A patch of protein surface that mixes charges, hydrocarbon and exposed backbone poses an awkward chemical problem. A binder has to push water off the greasy parts while offering a new partner to each polar group it covers. The site here is such a patch, formed from helix, loop and strand on a winged helix DNA-binding domain-containing protein from Treponema.

The target sequence: MSIPDNTETSFDHRLIDEQLSSRLRLAVMSVLIGCEKIEFTLLREKVNATDGNLTAHCKKLENAGYLKVEKLFVNRKPLTLYSVTDEGRKAVKNYIKQLTSLIE

The binder is a nanobody, starting from: QVQLVESGGGMVQPGGSLRLSCAASGFDVRFRSMSWVRRAPGKGPEWVSTIEWGRGITYYADSVKGRFTISRDNAKNTLYLQMNSLKPEDTALYYCARVLIFSRSGIEFPYWGQGTQVTVSS

Every structure and verdict below comes from computation, with nothing measured at the bench. Residues are numbered sequentially along each chain, without an antibody scheme.

At the start, all three of the nanobody's binding loops take part. Phe31 in CDR1 and Trp53 in CDR2 lie against target Ile33 and Ile96, while CDR3 makes backbone hydrogen bonds along target Glu36, Lys37 and Glu39. Binder Arg32 and Arg98 form salt bridges with target Glu36, and binder Asp28 forms one with target Lys93. Each round mutates the best design so far, called the reference, and is compared with it.

Round 1, Asp28Arg + Ser33Thr + Phe102Tyr, scores below the reference. The model cannot place this variant reliably, so its contacts are unknown. Arginine would put a positive charge where Asp28 pairs with target Lys93, a plausible cost that cannot be separated from the other mutations.

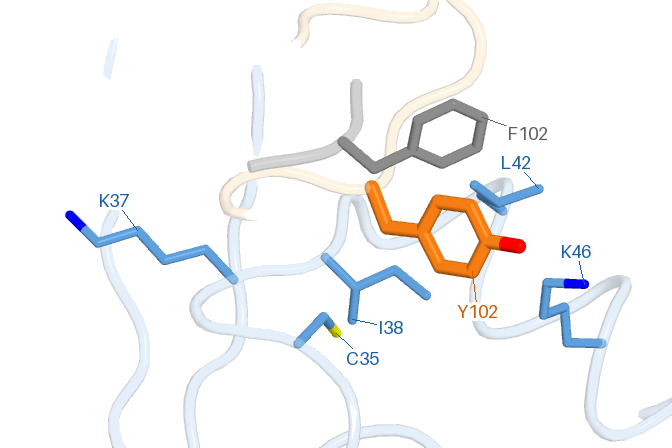
Phe102Tyr, with the old side chain in gray, the new one in orange and target residues including Ile38, Leu42 and Lys46 in blue. The close-ups each come from a single predicted structure, whose polar contacts are dashed; only those that persist from model to model count as bonds in the text.

Round 2, Ser33Phe + Leu100Gly + Phe102Trp, is predicted to improve binding greatly. In CDR1, Phe33 keeps the backbone bond to target Gly34 and extends its ring to target Val31. In CDR3, Leu100 only grazes the surface, whereas Gly100 bonds backbone to backbone with target Glu36 and Lys37. Trp102 retains the phenylalanine's backbone bonds and spreads from target Leu42 onto Ile38 and Lys46.

Larger rings probably bury more hydrocarbon, and glycine may let the backbones approach, though the credit belongs to the set. All three mutations enter the new reference.

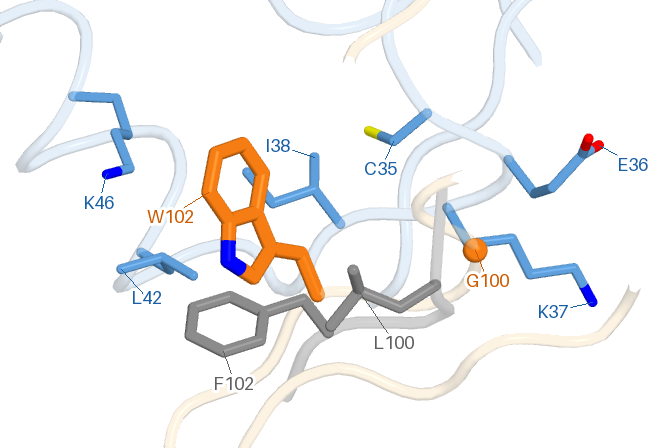
Phe102Trp and Leu100Gly beside target Glu36, Lys37, Ile38, Leu42 and Lys46.

In round 3, Arg32Pro + Arg104Thr + Tyr111Trp scores far below the reference. No dependable pose emerges. The mutations remove the side chains that pair with target Glu36 (Arg32) and rest on target Glu39 and Thr41 (Arg104), and proline may also distort CDR1. Tyr111 has little contact to lose.

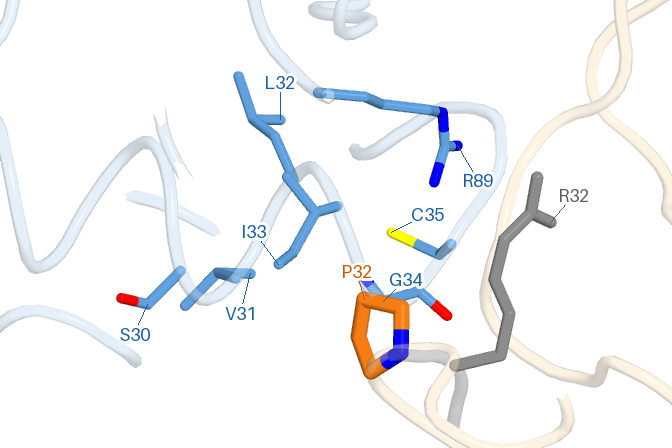
Arg32Pro, laid onto the earlier design's pose, near target Ile33, Gly34, Cys35 and Arg89.

Round 4 brings Phe33Met + Gly100Ala + Ser103Leu, which is expected to reduce affinity sharply. Met33 holds the backbone bond but loses the ring's packing against target Val31 and Gly34. Ala100 preserves its backbone bonds, and Leu103 only brushes target Glu39, where serine sits snugly. The missing ring is a reasonable suspect, although this round does not isolate it.

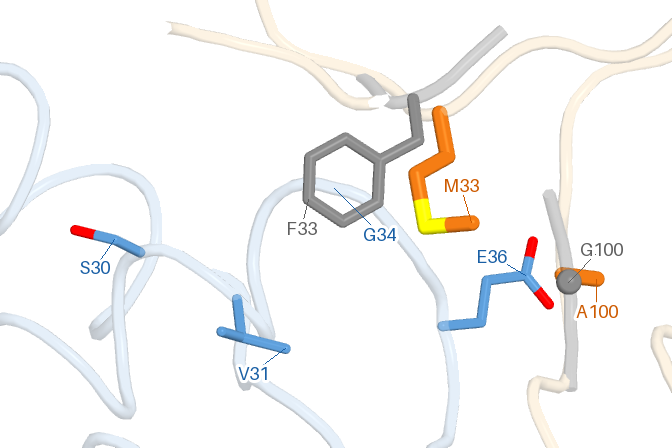
Gly100Ala and Phe33Met with target Ser30, Val31, Gly34 and Glu36.

With Phe31Tyr + Arg32Lys + Phe33Ser, the round 5 variant is far less likely to bind, by the model. Its position on the target is too uncertain to read contacts from. In the reference, these CDR1 neighbours cover target Val31, Ile33 and Gly34 and pair with target Glu36, so keeping an aromatic at 31 and a positive charge at 32 apparently cannot sustain this combination.

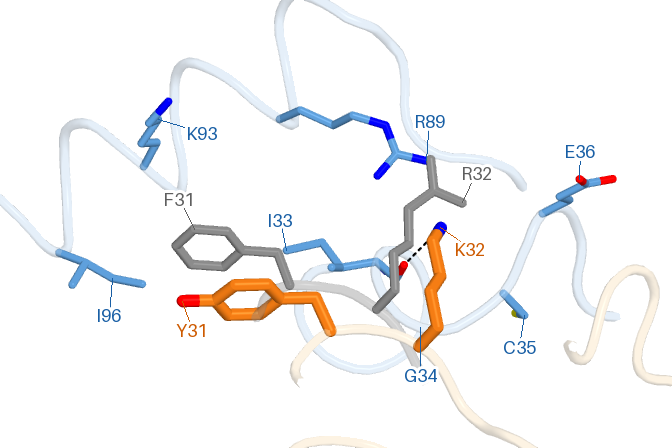
Arg32Lys and Phe31Tyr among target Ile33, Glu36, Arg89, Lys93 and Ile96.

Round 6, Ser103His alone, scores level with the reference. Histidine gives up serine's close contact with target Glu39 and only skims that residue and Leu42. The contact seems to be worth little, and serine stays.

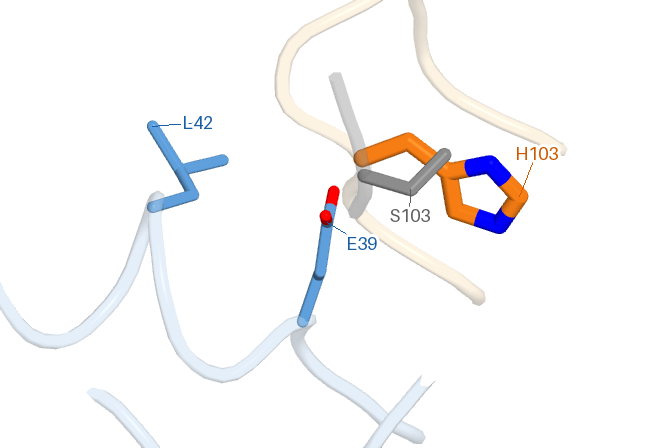
Ser103His next to target Glu39 and Leu42.

Phe33Ser, in round 7, is predicted to impair binding. Serine still touches target Gly34 and bonds to its backbone, but cannot reach target Val31, and binder Arg32 and Trp53 shift their contacts. This single mutation shows that Phe33 contributes in its own right, probably by shielding the valine from water.

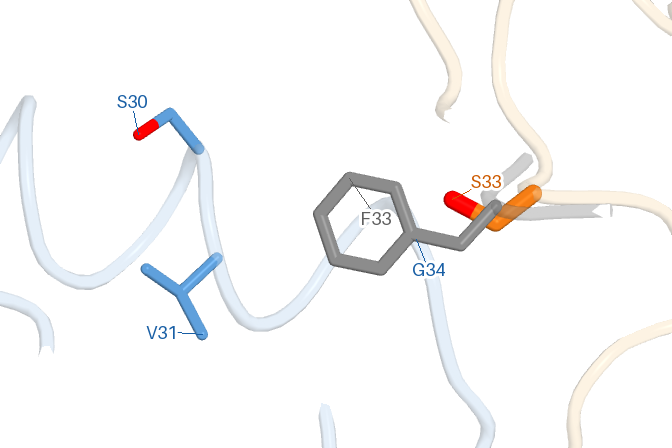
Phe33Ser facing target Ser30, Val31 and Gly34.

Round 8 tries Val29Phe, which is expected to enhance affinity substantially. Neither side chain at this CDR1 position makes lasting contact with the target. The gains appear next door: binder Asp28 settles against target Lys93 and recovers its salt bridge, and binder Phe31 regains target Ile96. The larger residue may brace the loop in a shape that presents its neighbours better. Phe29 joins the reference.

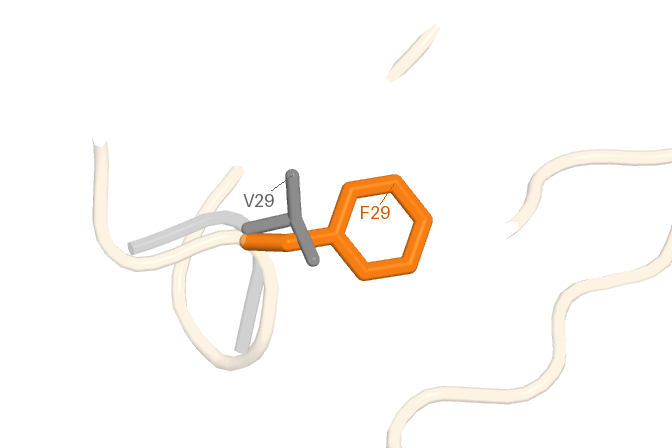
Val29Phe, with no target residue close enough to draw.

Asp28Glu leaves predicted binding essentially unchanged in round 9. Glutamate lies against target Lys93 and pairs with its charge just as aspartate does, suggesting that the flexible lysine accommodates either length. The reference keeps Asp28.

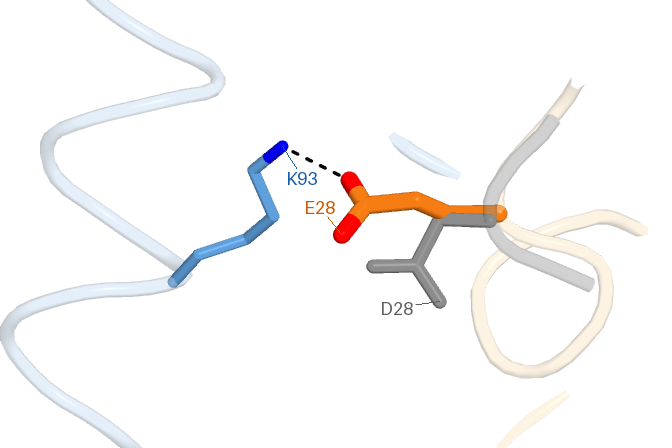
Asp28Glu alongside target Lys93.

Round 10, Arg32Gln + Val99Lys + Arg104Gly, scores below the reference. Lys99 makes a new salt bridge with target Glu36, but those from binder positions 32 and 98 vanish, and the lysine sits near the like charge of target Arg89. Gly104 keeps a backbone bond to target Glu39 while losing arginine's packing and salt bridge. The new ion pair apparently fails to repay these losses.

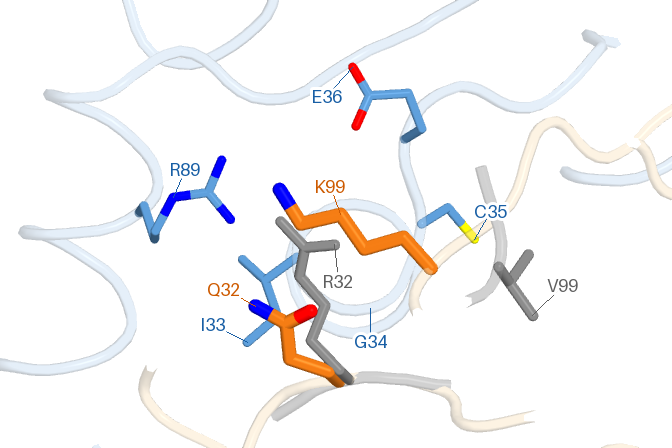
Val99Lys and Arg32Gln around target Gly34, Cys35, Glu36 and Arg89.

Val99Ile + Gly100Ala + Trp102Gln makes the round 11 design less likely to bind, by the model. Backbone pairing survives in rearranged form, but position 99 leaves target Cys35. Gln102 touches target Ile38 and Leu42 without covering Lys46, which also loses its links to binder Glu52 and Tyr59. The broad tryptophan ring may help hold that lysine where CDR2 can reach it.

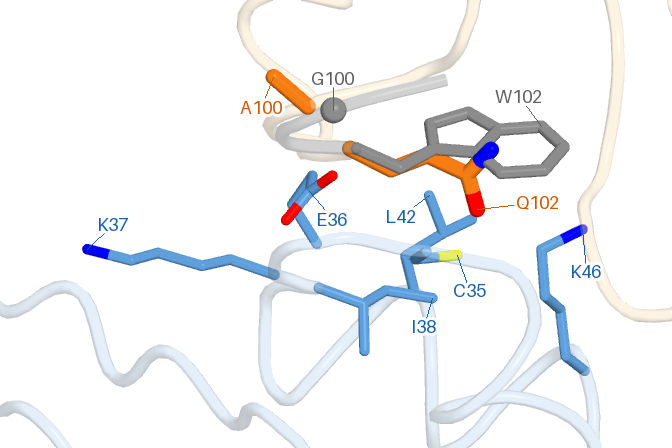
Trp102Gln and Gly100Ala with target Glu36, Lys37, Ile38, Leu42 and Lys46.

In round 12, Arg32Leu + Arg98Ile + Ser103Asp is predicted to impair binding severely. The model settles on no trustworthy complex, leaving only chemical inference. Both arginines that pair with target Glu36 become hydrocarbon, and an acid arrives at a position beside target Glu39, so the charges probably match poorly.

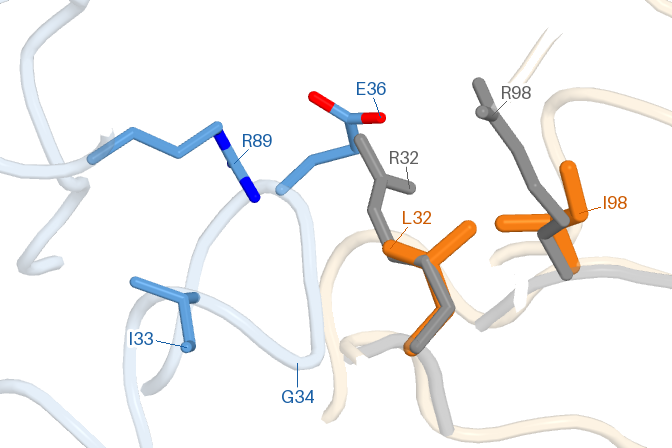
Arg32Leu and Arg98Ile, overlaid on the earlier design's pose, with target Ile33, Gly34, Glu36 and Arg89.

Round 13, Phe31Ile + Arg32Glu + Gly100His, scores far below the reference. Ile31 still meets target Ile33 and Lys93 but falls short of Ile96. Target Glu36 gains a hydrogen bond from His100 while losing its salt bridges to binder positions 32 and 98. Although an acid at 32 might seem suited to nearby target Arg89, Glu32 scarcely contacts it.

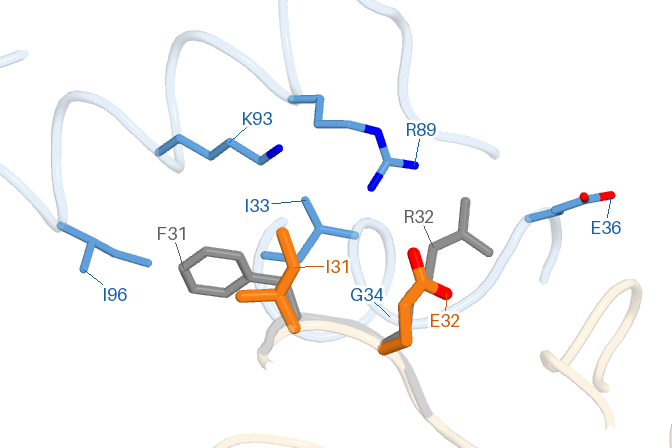
Arg32Glu and Phe31Ile near target Ile33, Glu36, Arg89, Lys93 and Ile96.

Phe31Ser + Gly100Arg + Arg104Asn, in round 14, is expected to reduce affinity by a wide margin. Arg100 adds a salt bridge to target Glu36 in place of a backbone bond, and Asn104 trades the salt bridge with target Glu39 for hydrogen bonds to Glu39 and Thr41. Ser31 all but abandons the patch of target Ile33, Lys93 and Ile96. The new polar contacts may be a poor exchange for that hydrophobic cover.

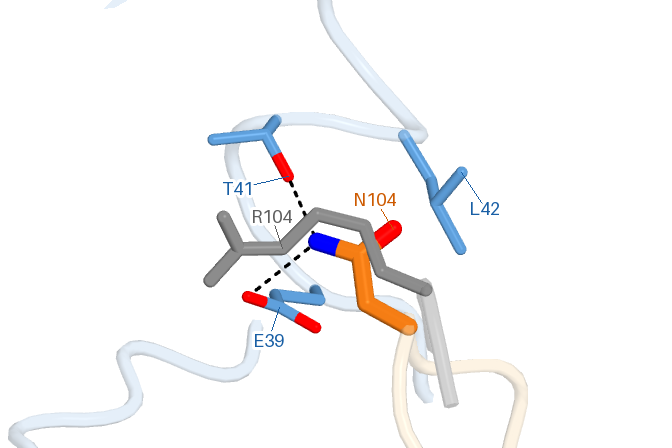
Arg104Asn beside target Glu39, Thr41 and Leu42.

Round 15 combines Tyr59Val + Val99Leu + Ile101Thr and scores below the reference. In CDR2, valine cannot supply the tyrosine's hydrogen bond to target Lys46. Leu99 still meets target Cys35, and Thr101 still meets target Lys37 and Leu81, but binder Phe33 slips off the cysteine. Either loss could contribute.

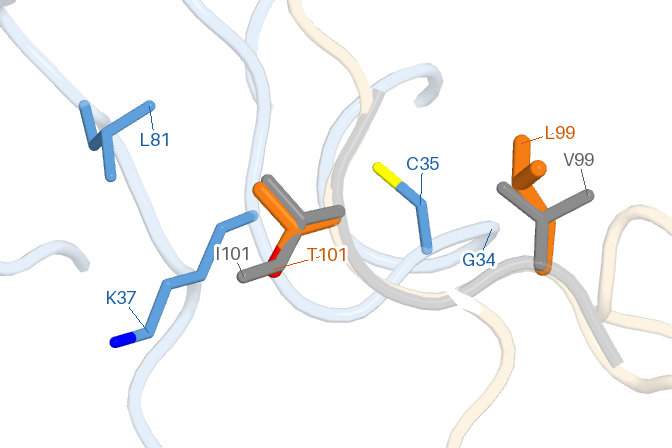
Ile101Thr and Val99Leu with target Gly34, Cys35, Lys37 and Leu81.

Val99Arg alone leaves the round 16 design much less likely to bind, by the model. Arginine touches target Cys35 as valine does, while binder Phe33 again loses that contact. So small a change in contacts does not explain so large a drop.

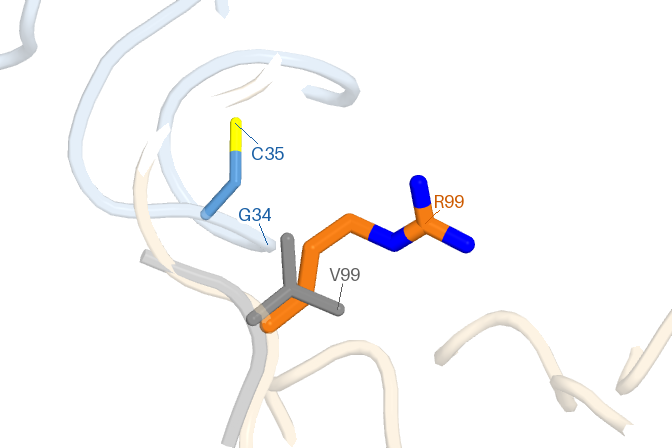
Val99Arg next to target Gly34 and Cys35.

Round 17, Ser103Leu + Phe109Tyr + Pro110Ser, is predicted to improve binding. These CDR3 mutations make little direct contact: Leu103 exchanges serine's packing for a light touch on target Glu39, Leu42 and Leu81, position 109 stays off the surface, and Ser110 just reaches target Glu36. Elsewhere, binder Arg104 gains a hydrogen bond to target Thr41, and binder Val99 leaves target Cys35. A change in loop shape is possible, but the contacts give no clear cause. All three mutations are carried forward.

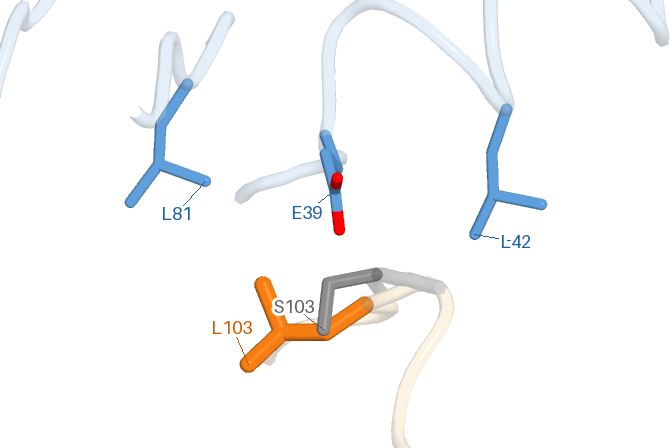
Ser103Leu near target Glu39, Leu42 and Leu81.

In round 18, Gly100Ala + Ser105Asp + Tyr109Phe scores about the same as the reference, which stays in place. Ala100 keeps glycine's backbone bonds, and positions 105 and 109 have no stable contact before or after. Binder Ser110 gains a hydrogen bond to target Glu36, while Trp53 and Trp102 lose touch with target Ile96 and Ile38, respectively. A methyl group at 100 therefore seems tolerable, at least in this company.

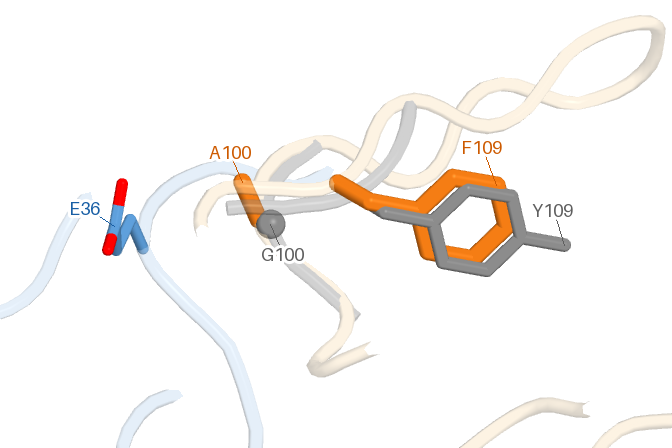
Gly100Ala and Tyr109Phe with target Glu36.

The best design overall is the one from round 17, carrying Val29Phe + Ser33Phe + Leu100Gly + Phe102Trp + Ser103Leu + Phe109Tyr + Pro110Ser. It scores far above the start, and its interface is predicted with confidence.

Its sequence: QVQLVESGGGMVQPGGSLRLSCAASGFDFRFRFMSWVRRAPGKGPEWVSTIEWGRGITYYADSVKGRFTISRDNAKNTLYLQMNSLKPEDTALYYCARVGIWLRSGIEYSYWGQGTQVTVSS

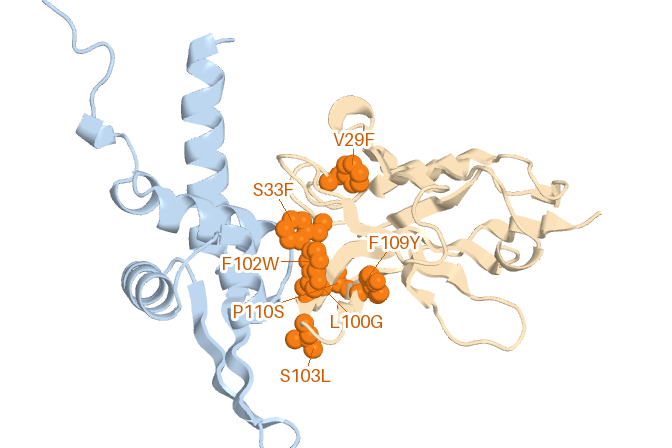
The whole final complex, with the target in pale blue, the binder in pale orange and side chains that differ from the start as orange spheres.

Against this target, the predictions favor aromatic cover over the helices. Binder Phe33 lies across target Val31, Gly34 and Cys35 and outscores serine in a direct comparison, while binder Phe31 and Trp53 share target Ile33 and Ile96. Phenylalanine is also strongly favored over valine at binder position 29, apparently as support for CDR1.

Along the target's strand, they favor a CDR3 that pairs backbone to backbone, with glycine or perhaps alanine at 100 and tryptophan at 102 over target Ile38, Leu42 and Lys46. Around this core sit matched polar partners: an acid at binder 28 for target Lys93, Arg32 and Arg98 for target Glu36, Glu52 and Tyr59 for target Lys46, and Arg104 for target Glu39, Thr41 and Glu45. Most of these preferences rest on grouped mutations or modelled contacts alone, so they are less certain.

Binder position 103 appears to accept varied side chains. The predictions argue against removing the rings at 31, 33 or 102, replacing the arginines at 32, 98 or 104, and putting a long, positively charged side chain in place of Val99.